Engineer: What stands out in this site on the acyl-CoA thioesterase from Nocardiaceae?

Analyst: An arginine on a target loop, which meets aspartates and a phenylalanine from the starting nanobody. Beside it, a short loop leads into a helix that lies against the nanobody's framework. All structures and binding effects here are computed, not measured.

Engineer: The target sequence is: MGKTYTCEIEVRWADFDQLGHVNNVKYLEYAQEARIRFFSACLHEAFGRRESRMVIRKNEIEYLRPYDDLTEPLYIDIELTNIGRTSYTVRHRMHSAAGVVFAQAEAVMVNFDPRTGTSIPLSGGERAALLDYLVEESVN

The starting nanobody is: QVQLQESGGGLVQAGGSLRLSCVASGRLTDDVVTVWFRQAPGKERKFVAAILDERLDYAESVKGRFTISRDNAKNTVHLQMNSLKPEDTAVYYCHSLDFRRNQHYWGKGTQVTVSS

Co-folded model of the target and the binder:
Amino acid sequence: MGKTYTCEIEVRWADFDQLGHVNNVKYLEYAQEARIRFFSACLHEAFGRRESRMVIRKNEIEYLRPYDDLTEPLYIDIELTNIGRTSYTVRHRMHSAAGVVFAQAEAVMVNFDPRTGTSIPLSGGERAALLDYLVEESVN
Amino acid sequence: QVQLQESGGGLVQAGGSLRLSCVASGRLTDDVVTVWFRQAPGKERKFVAAILDERLDYAESVKGRFTISRDNAKNTVHLQMNSLKPEDTAVYYCHSLDFRRNQHYWGKGTQVTVSS
């Protein structure tokens, strides 16, 4: 079974909309912050000195319950649900300390060479690091 | 289902060579990446080498000493280990991802022990 990376996101009062809930766009910002922390804490050694960059090809997000209580910390669990030839899929589960899930997002990250404008295969070292966090194996 | 089996481990003196094999027990498609890892007692699993089509990748610690290769049938991947050092002592595992099936396979590991 793969590992889960979890971090706490600082939600600000200014992030709430007129309805008293976190603005839906802010969840994507939180997801991005979680991915940056995940990369720094777990992946940077494997991906560090490379000239390629991981870019987002696709984002999907489901808003499941409103987050409306600033006194409750917001956590994001990061797991991988797929590792492809040039890409991997990051699942973000945004939840309370009690496990109430507010939103869930998936981002498809692509190993991209900005000099050629093309995707390139993940290296063996990158695959090795990603495999530690893979929690689902696709079935056709 | 497909299972991977490593072989070729054993005890060898420093400076010696071993050749590991990773054999699939069933059919893999022609679109597979295979990665060798190693794990020393009490340590985290570490990347050793990978093969995808013509692309070969090696950990810095083994470059120039280890060579990964695949046979024509693509059911067997080899790791030729030359100039072995005591720090190469570990259990060696292979992992394969079959991209057409999106299926992951792991071997059980084979022990390599390098004495000084």

Numbering runs sequentially along each chain, not by an antibody scheme. The first mutation is Tyr58 to Phe in the binder's CDR2, where the tyrosine has no steady target contact. Is predicted binding up, down or flat?

Analyst: Up, making this the best design so far. Phe58 has no steady contact either, but binder Trp106 gains a hydrogen bond to target Glu137. Any effect of removing the hydroxyl is presumably indirect.

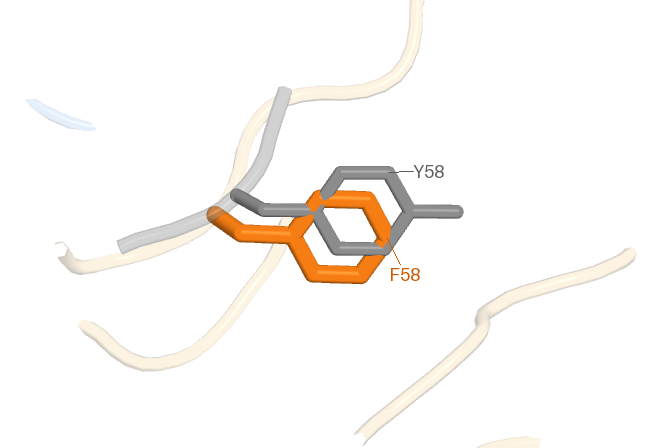
Tyr58 to Phe, with no target residue near enough to draw; close-ups show old side chains gray, new ones orange and target residues blue. Throughout, dashed lines are the polar contacts of just the one model drawn; the text follows the consensus of the predictions, so the two can differ.

Engineer: Keeping Phe58, take Arg55 to Lys in CDR2 and Phe99 to Tyr in CDR3. Arg55 rests on target Pro121, and Phe99 on target Gly84, Arg85 and Arg127. Might this mutant be expected to bind more poorly?

Analyst: Yes, far poorer binding is expected, and no reliable binding pose emerges. The added hydroxyl may crowd the space around the ring, but the shorter lysine could also be responsible.

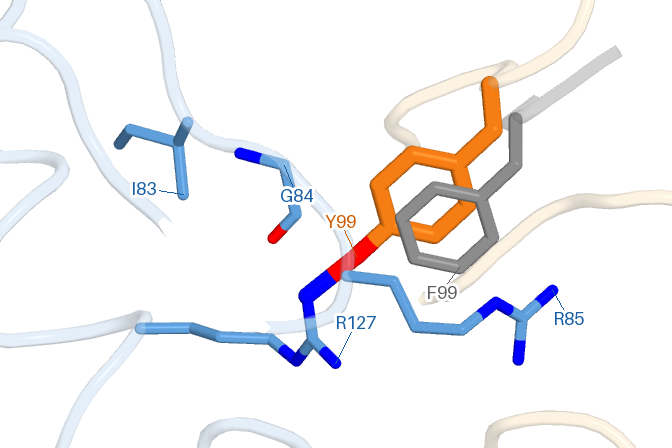
Phe99 to Tyr, with target Ile83, Gly84, Arg85 and Arg127.

Engineer: Summarise the predicted consequence of Phe99 to Trp alone, at that same contact with the target's arginines.

Analyst: Greatly reduced binding, with no dependable pose. Aromatic rings generally sit well against arginine, so I infer that fit matters too, and that the larger indole does not suit this spot.

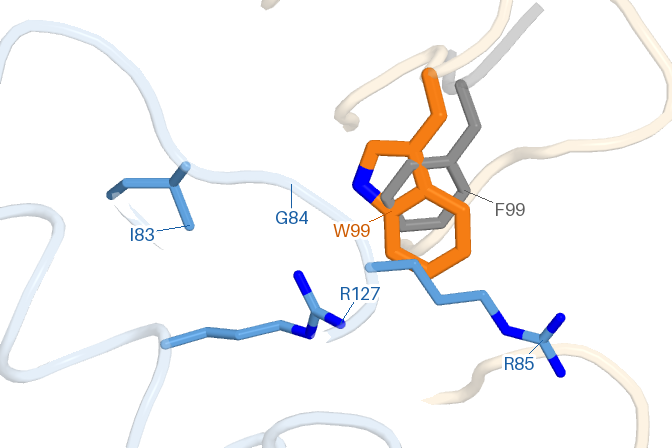
Phe99 to Trp, with target Ile83, Gly84, Arg85 and Arg127.

Engineer: Binder Asp53 in CDR2 forms a salt bridge with target Arg85, while His104 in CDR3 lies against target Leu134 and Glu137. Is Asp53 to Gln with His104 to Arg an upgrade?

Analyst: No, a large predicted downgrade, and the binder's placement becomes uncertain. Neutral glutamine cannot keep the salt bridge, and arginine may fit poorly beside the leucine. Either could explain it.

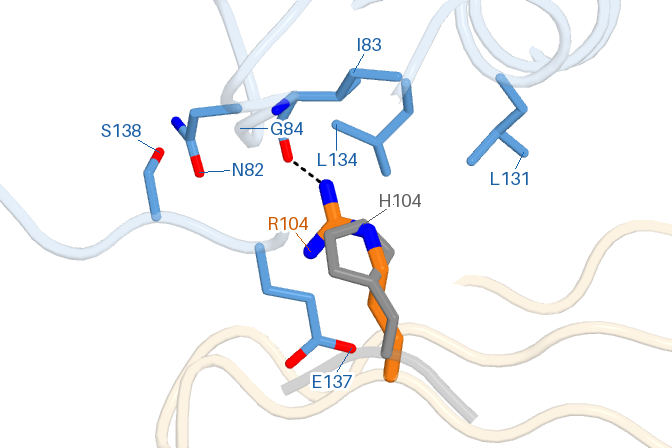
His104 to Arg, with target residues including Leu131, Leu134 and Glu137.

Engineer: Next come Arg55 to Leu, Asp57 to Ser and Asn102 to Asp. Arg55 contacts target Pro121. Asp57, in CDR2, sits against target Ser123 and Gly124 and hydrogen-bonds to the Gly124 backbone. Asn102, in CDR3, only brushes target Asn82 and Ser138. Up, down or flat?

Analyst: Sharply down in the prediction, without a credible pose. Target Gly124 begins a helix, where exposed backbone NH groups welcome a carboxylate. Serine may be too short and lacks the charge, though the other mutations cloud that reading.

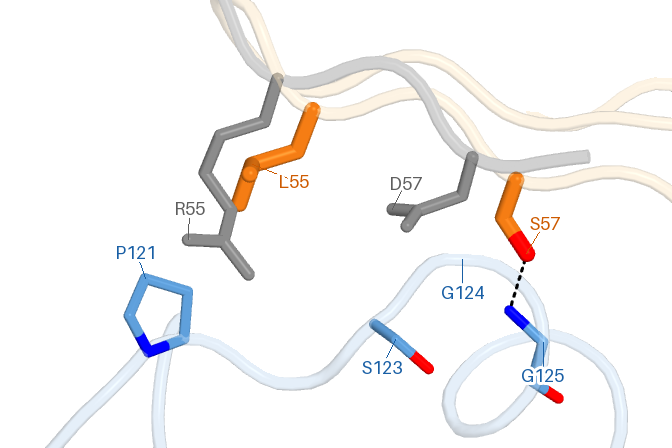
Asp57 to Ser and Arg55 to Leu, with target Pro121, Ser123, Gly124 and Gly125.

Engineer: Asp57 to Trp with His104 to Phe puts aromatic rings at that helix start and beside target Leu134 and Glu137. Should we expect poorer binding?

Analyst: Yes, much poorer binding is expected, and the complex has no trustworthy arrangement. Tryptophan cannot accept the backbone hydrogen bond, and phenylalanine lacks histidine's polar nitrogens. Their shares cannot be separated.

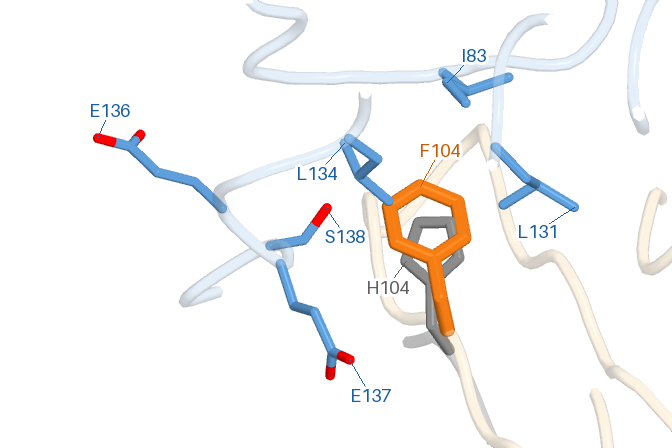
His104 to Phe, laid onto the earlier design's pose, with target residues including Leu131, Leu134 and Glu137.

Engineer: What is the predicted consequence of Asp57 to Arg with His95 to Arg? Asp57 holds the target's Gly124 backbone, and His95 in CDR3 leans on target Leu131.

Analyst: Strongly reduced binding, again with no settled pose. A positive charge is generally unwelcome at the start of a helix, and a long charged side chain may be a poor partner for Leu131. Neither mutation is seen alone.

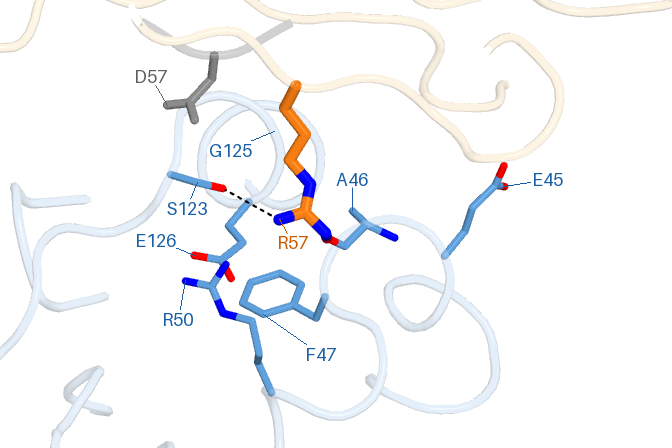
Asp57 to Arg, with target residues including Arg50, Ser123, Gly125 and Glu126.

Engineer: Consider Val35 to Ile, Leu52 to Arg and Gln103 to Leu. Val35 in CDR1 grazes target Ala128, Leu52 in CDR2 rests on target Pro121, and Gln103 in CDR3 grazes target Ser138 and Asn140. An upgrade?

Analyst: No, a steep downgrade is predicted, with no convincing pose. Arg52 would replace a hydrophobic contact with a positive charge near target Arg85. That is a plausible cause, but extra bulk at position 35 or the loss of glutamine may contribute.

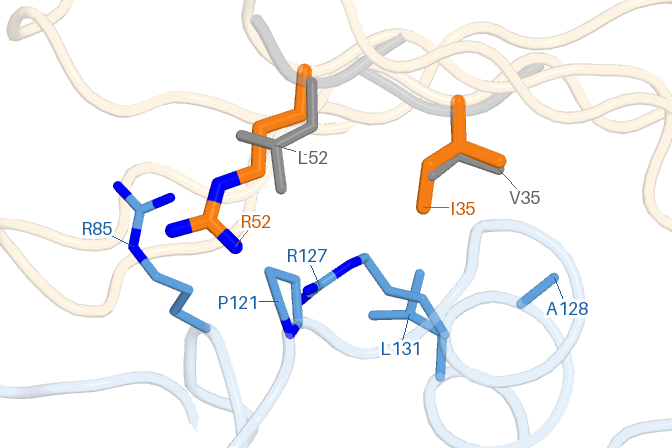
Leu52 to Arg and Val35 to Ile, laid onto the earlier design's pose, with target Arg85, Pro121, Arg127, Ala128 and Leu131.

Engineer: Now Phe99 to Ile with Asn102 to Ser. The ring spans target Gly84, Arg85 and Arg127, and the asparagine lightly touches target Asn82 and Ser138. Which way does predicted binding go?

Analyst: Far down. Ile99 keeps its contact with Arg85 but loses Gly84 and Arg127. Ser102 has no steady partner, and binder Trp106 loses its hydrogen bond to target Glu137. A branched side chain apparently covers less than the flat ring, although the serine may share the blame.

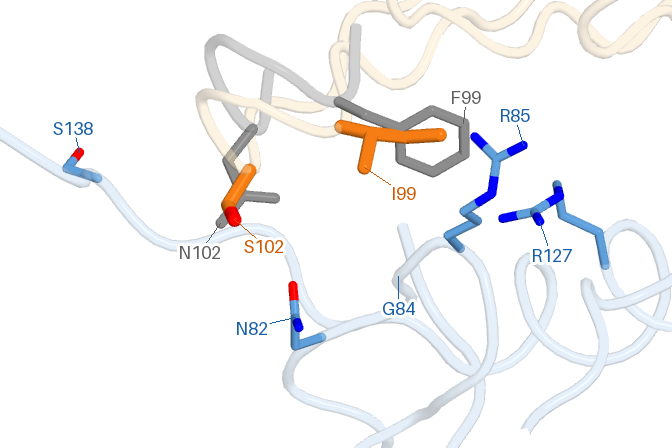
Phe99 to Ile and Asn102 to Ser, with target Asn82, Gly84, Arg85, Arg127 and Ser138.

Engineer: Within CDR3, take Leu97 to Phe, Phe99 to Ser and His104 to Val. Leu97 skims target Ile83 and Arg127, Phe99 lies against the arginines, and His104 meets target Leu134 and Glu137. Might this mutant bind more poorly?

Analyst: Yes, far more poorly by prediction, and its position on the target is unresolved. Serine and valine probably leave gaps that a new ring at 97 does not make up for. The Phe58 mutant remains the best design so far.

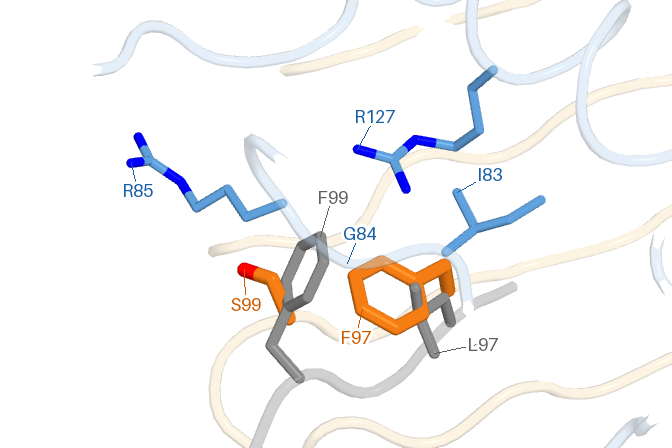
Leu97 to Phe and Phe99 to Ser, with target Ile83, Gly84, Arg85 and Arg127.

Engineer: Summarise the predicted effect of Arg55 to Met with Arg100 to Ser. Arg55 touches target Pro121, while Arg100 in CDR3 has no steady partner.

Analyst: Enhanced binding, so both mutations join the best design so far. Met55 keeps the Pro121 contact, Ser100 has no steady partner, and binder Asp57 gains a hydrogen bond to the target's Gly125 backbone. Flexible, nonpolar methionine should suit proline, and shedding positive charge may help near the target's arginines. Neither mutation can be credited alone, and the earlier mutants with lysine or leucine at 55 carried other changes too.

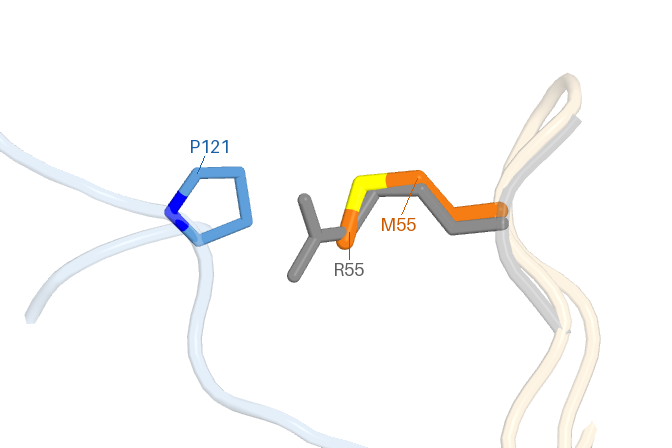
Arg55 to Met, with target Pro121.

Engineer: On that design, is Glu54 to Asp with Leu56 to Ile an upgrade? Neither CDR2 residue has lasting contact with the target.

Analyst: No, more of a sidegrade in the prediction, so the pair is not kept. The replacements make no steady contact either, and they preserve charge and hydrophobicity, which probably explains the similarity.

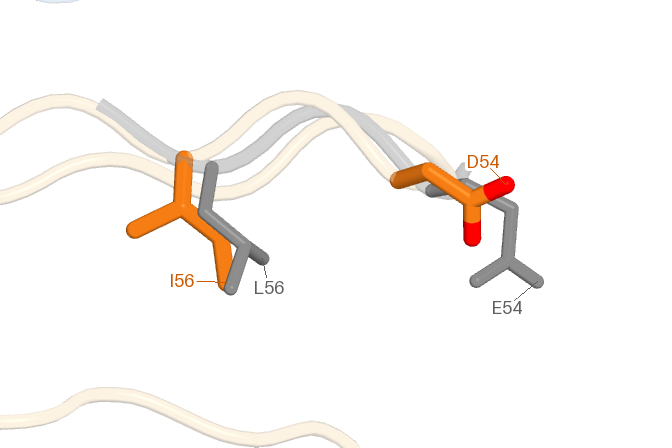
Glu54 to Asp and Leu56 to Ile, with no target residue near enough to draw.

Engineer: Thr29 in CDR1 also lacks a steady target contact. Is predicted binding after Thr29 to Ser up, down or flat?

Analyst: About flat, and threonine stays. Serine finds no partner either, so the lost methyl group seems to matter little.

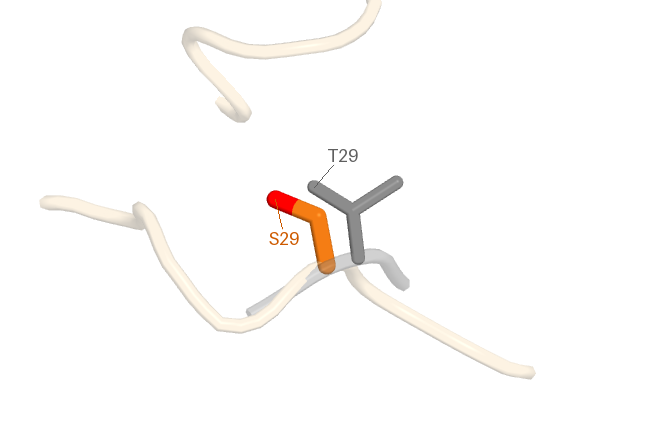
Thr29 to Ser, with no target residue near enough to draw.

Engineer: Might Leu56 to Ile by itself, at that noncontacting CDR2 position, be expected to weaken binding?

Analyst: No, predicted binding is similar, and the best design so far stands. Ile56 makes no steady contact, and the position appears to tolerate either shape.

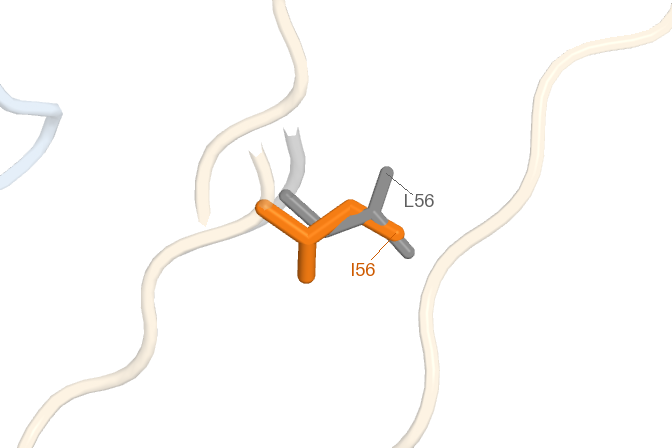
Leu56 to Ile, with no target residue near enough to draw.

Engineer: What is predicted for Ala50 to Gly together with Glu54 to Asp and Leu56 to Ile? Ala50 in CDR2 just grazes target Gly124, and the others have no steady contact.

Analyst: Enhanced binding, and all three are kept. Gly50 still only grazes Gly124, while Asp54 and Ile56 remain without partners. Compared with the previous best, binder Leu52 gains packing against target Arg85 and Pro121, and Asp57 against target Ser123. Since the other two mutations were about neutral as a pair, glycine seems to make the difference in this background, perhaps by letting CDR2 settle closer.

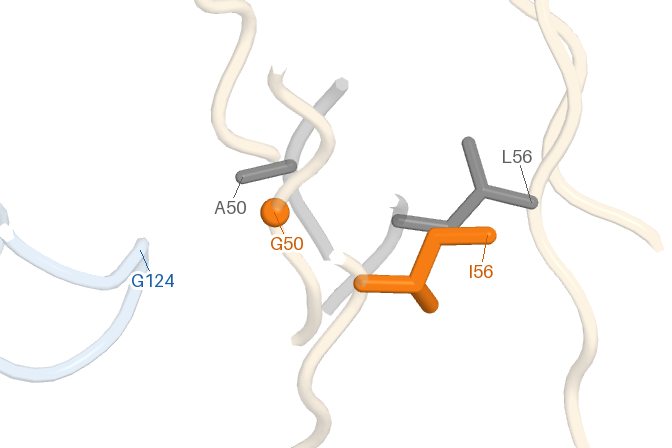
Ala50 to Gly and Leu56 to Ile, with target Gly124.

Engineer: Which design is best overall?

Analyst: That last mutant, carrying Gly50, Asp54, Met55, Ile56, Phe58 and Ser100. It is predicted to bind far better than the start, with a confidently modelled interface.

Its sequence is: QVQLQESGGGLVQAGGSLRLSCVASGRLTDDVVTVWFRQAPGKERKFVAGILDDMIDFAESVKGRFTISRDNAKNTVHLQMNSLKPEDTAVYYCHSLDFSRNQHYWGKGTQVTVSS

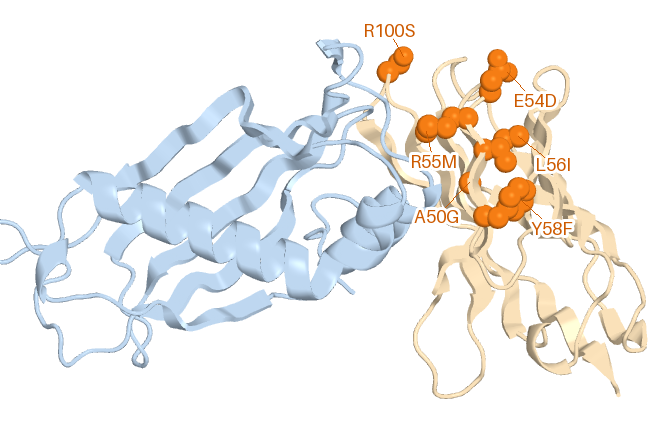
The final complex, with the target pale blue, the binder pale orange and side chains that differ from the start as orange spheres.

Engineer: So what does this target want from a binder?

Analyst: The predictions favor acidic binder residues at 31 and 53 around target Arg85, and phenylalanine at 99 across Gly84, Arg85 and Arg127. They favor Asp57 at the helix start, hydrogen-bonding to target Ser123 and the backbone of Gly124 and Gly125. Nonpolar Leu52 and Met55 cover target Pro121, with glycine nearby at 50. The binder's His95 and His104 meet target Leu131 and Leu134.

Binder residues that were never varied also contribute in the model: Val33, Phe37 and Phe47 lie along the target helix, while Glu44 and Arg45 form salt bridges with target Lys3 and Asp132.

The predictions argue most directly against enlarging Phe99 to tryptophan. They also disfavor other replacements there, losing Asp53 or Asp57, replacing either histidine, and adding arginine at the interface, though that evidence comes from combined mutations. The favored changes are modest ones that leave those central contacts in place.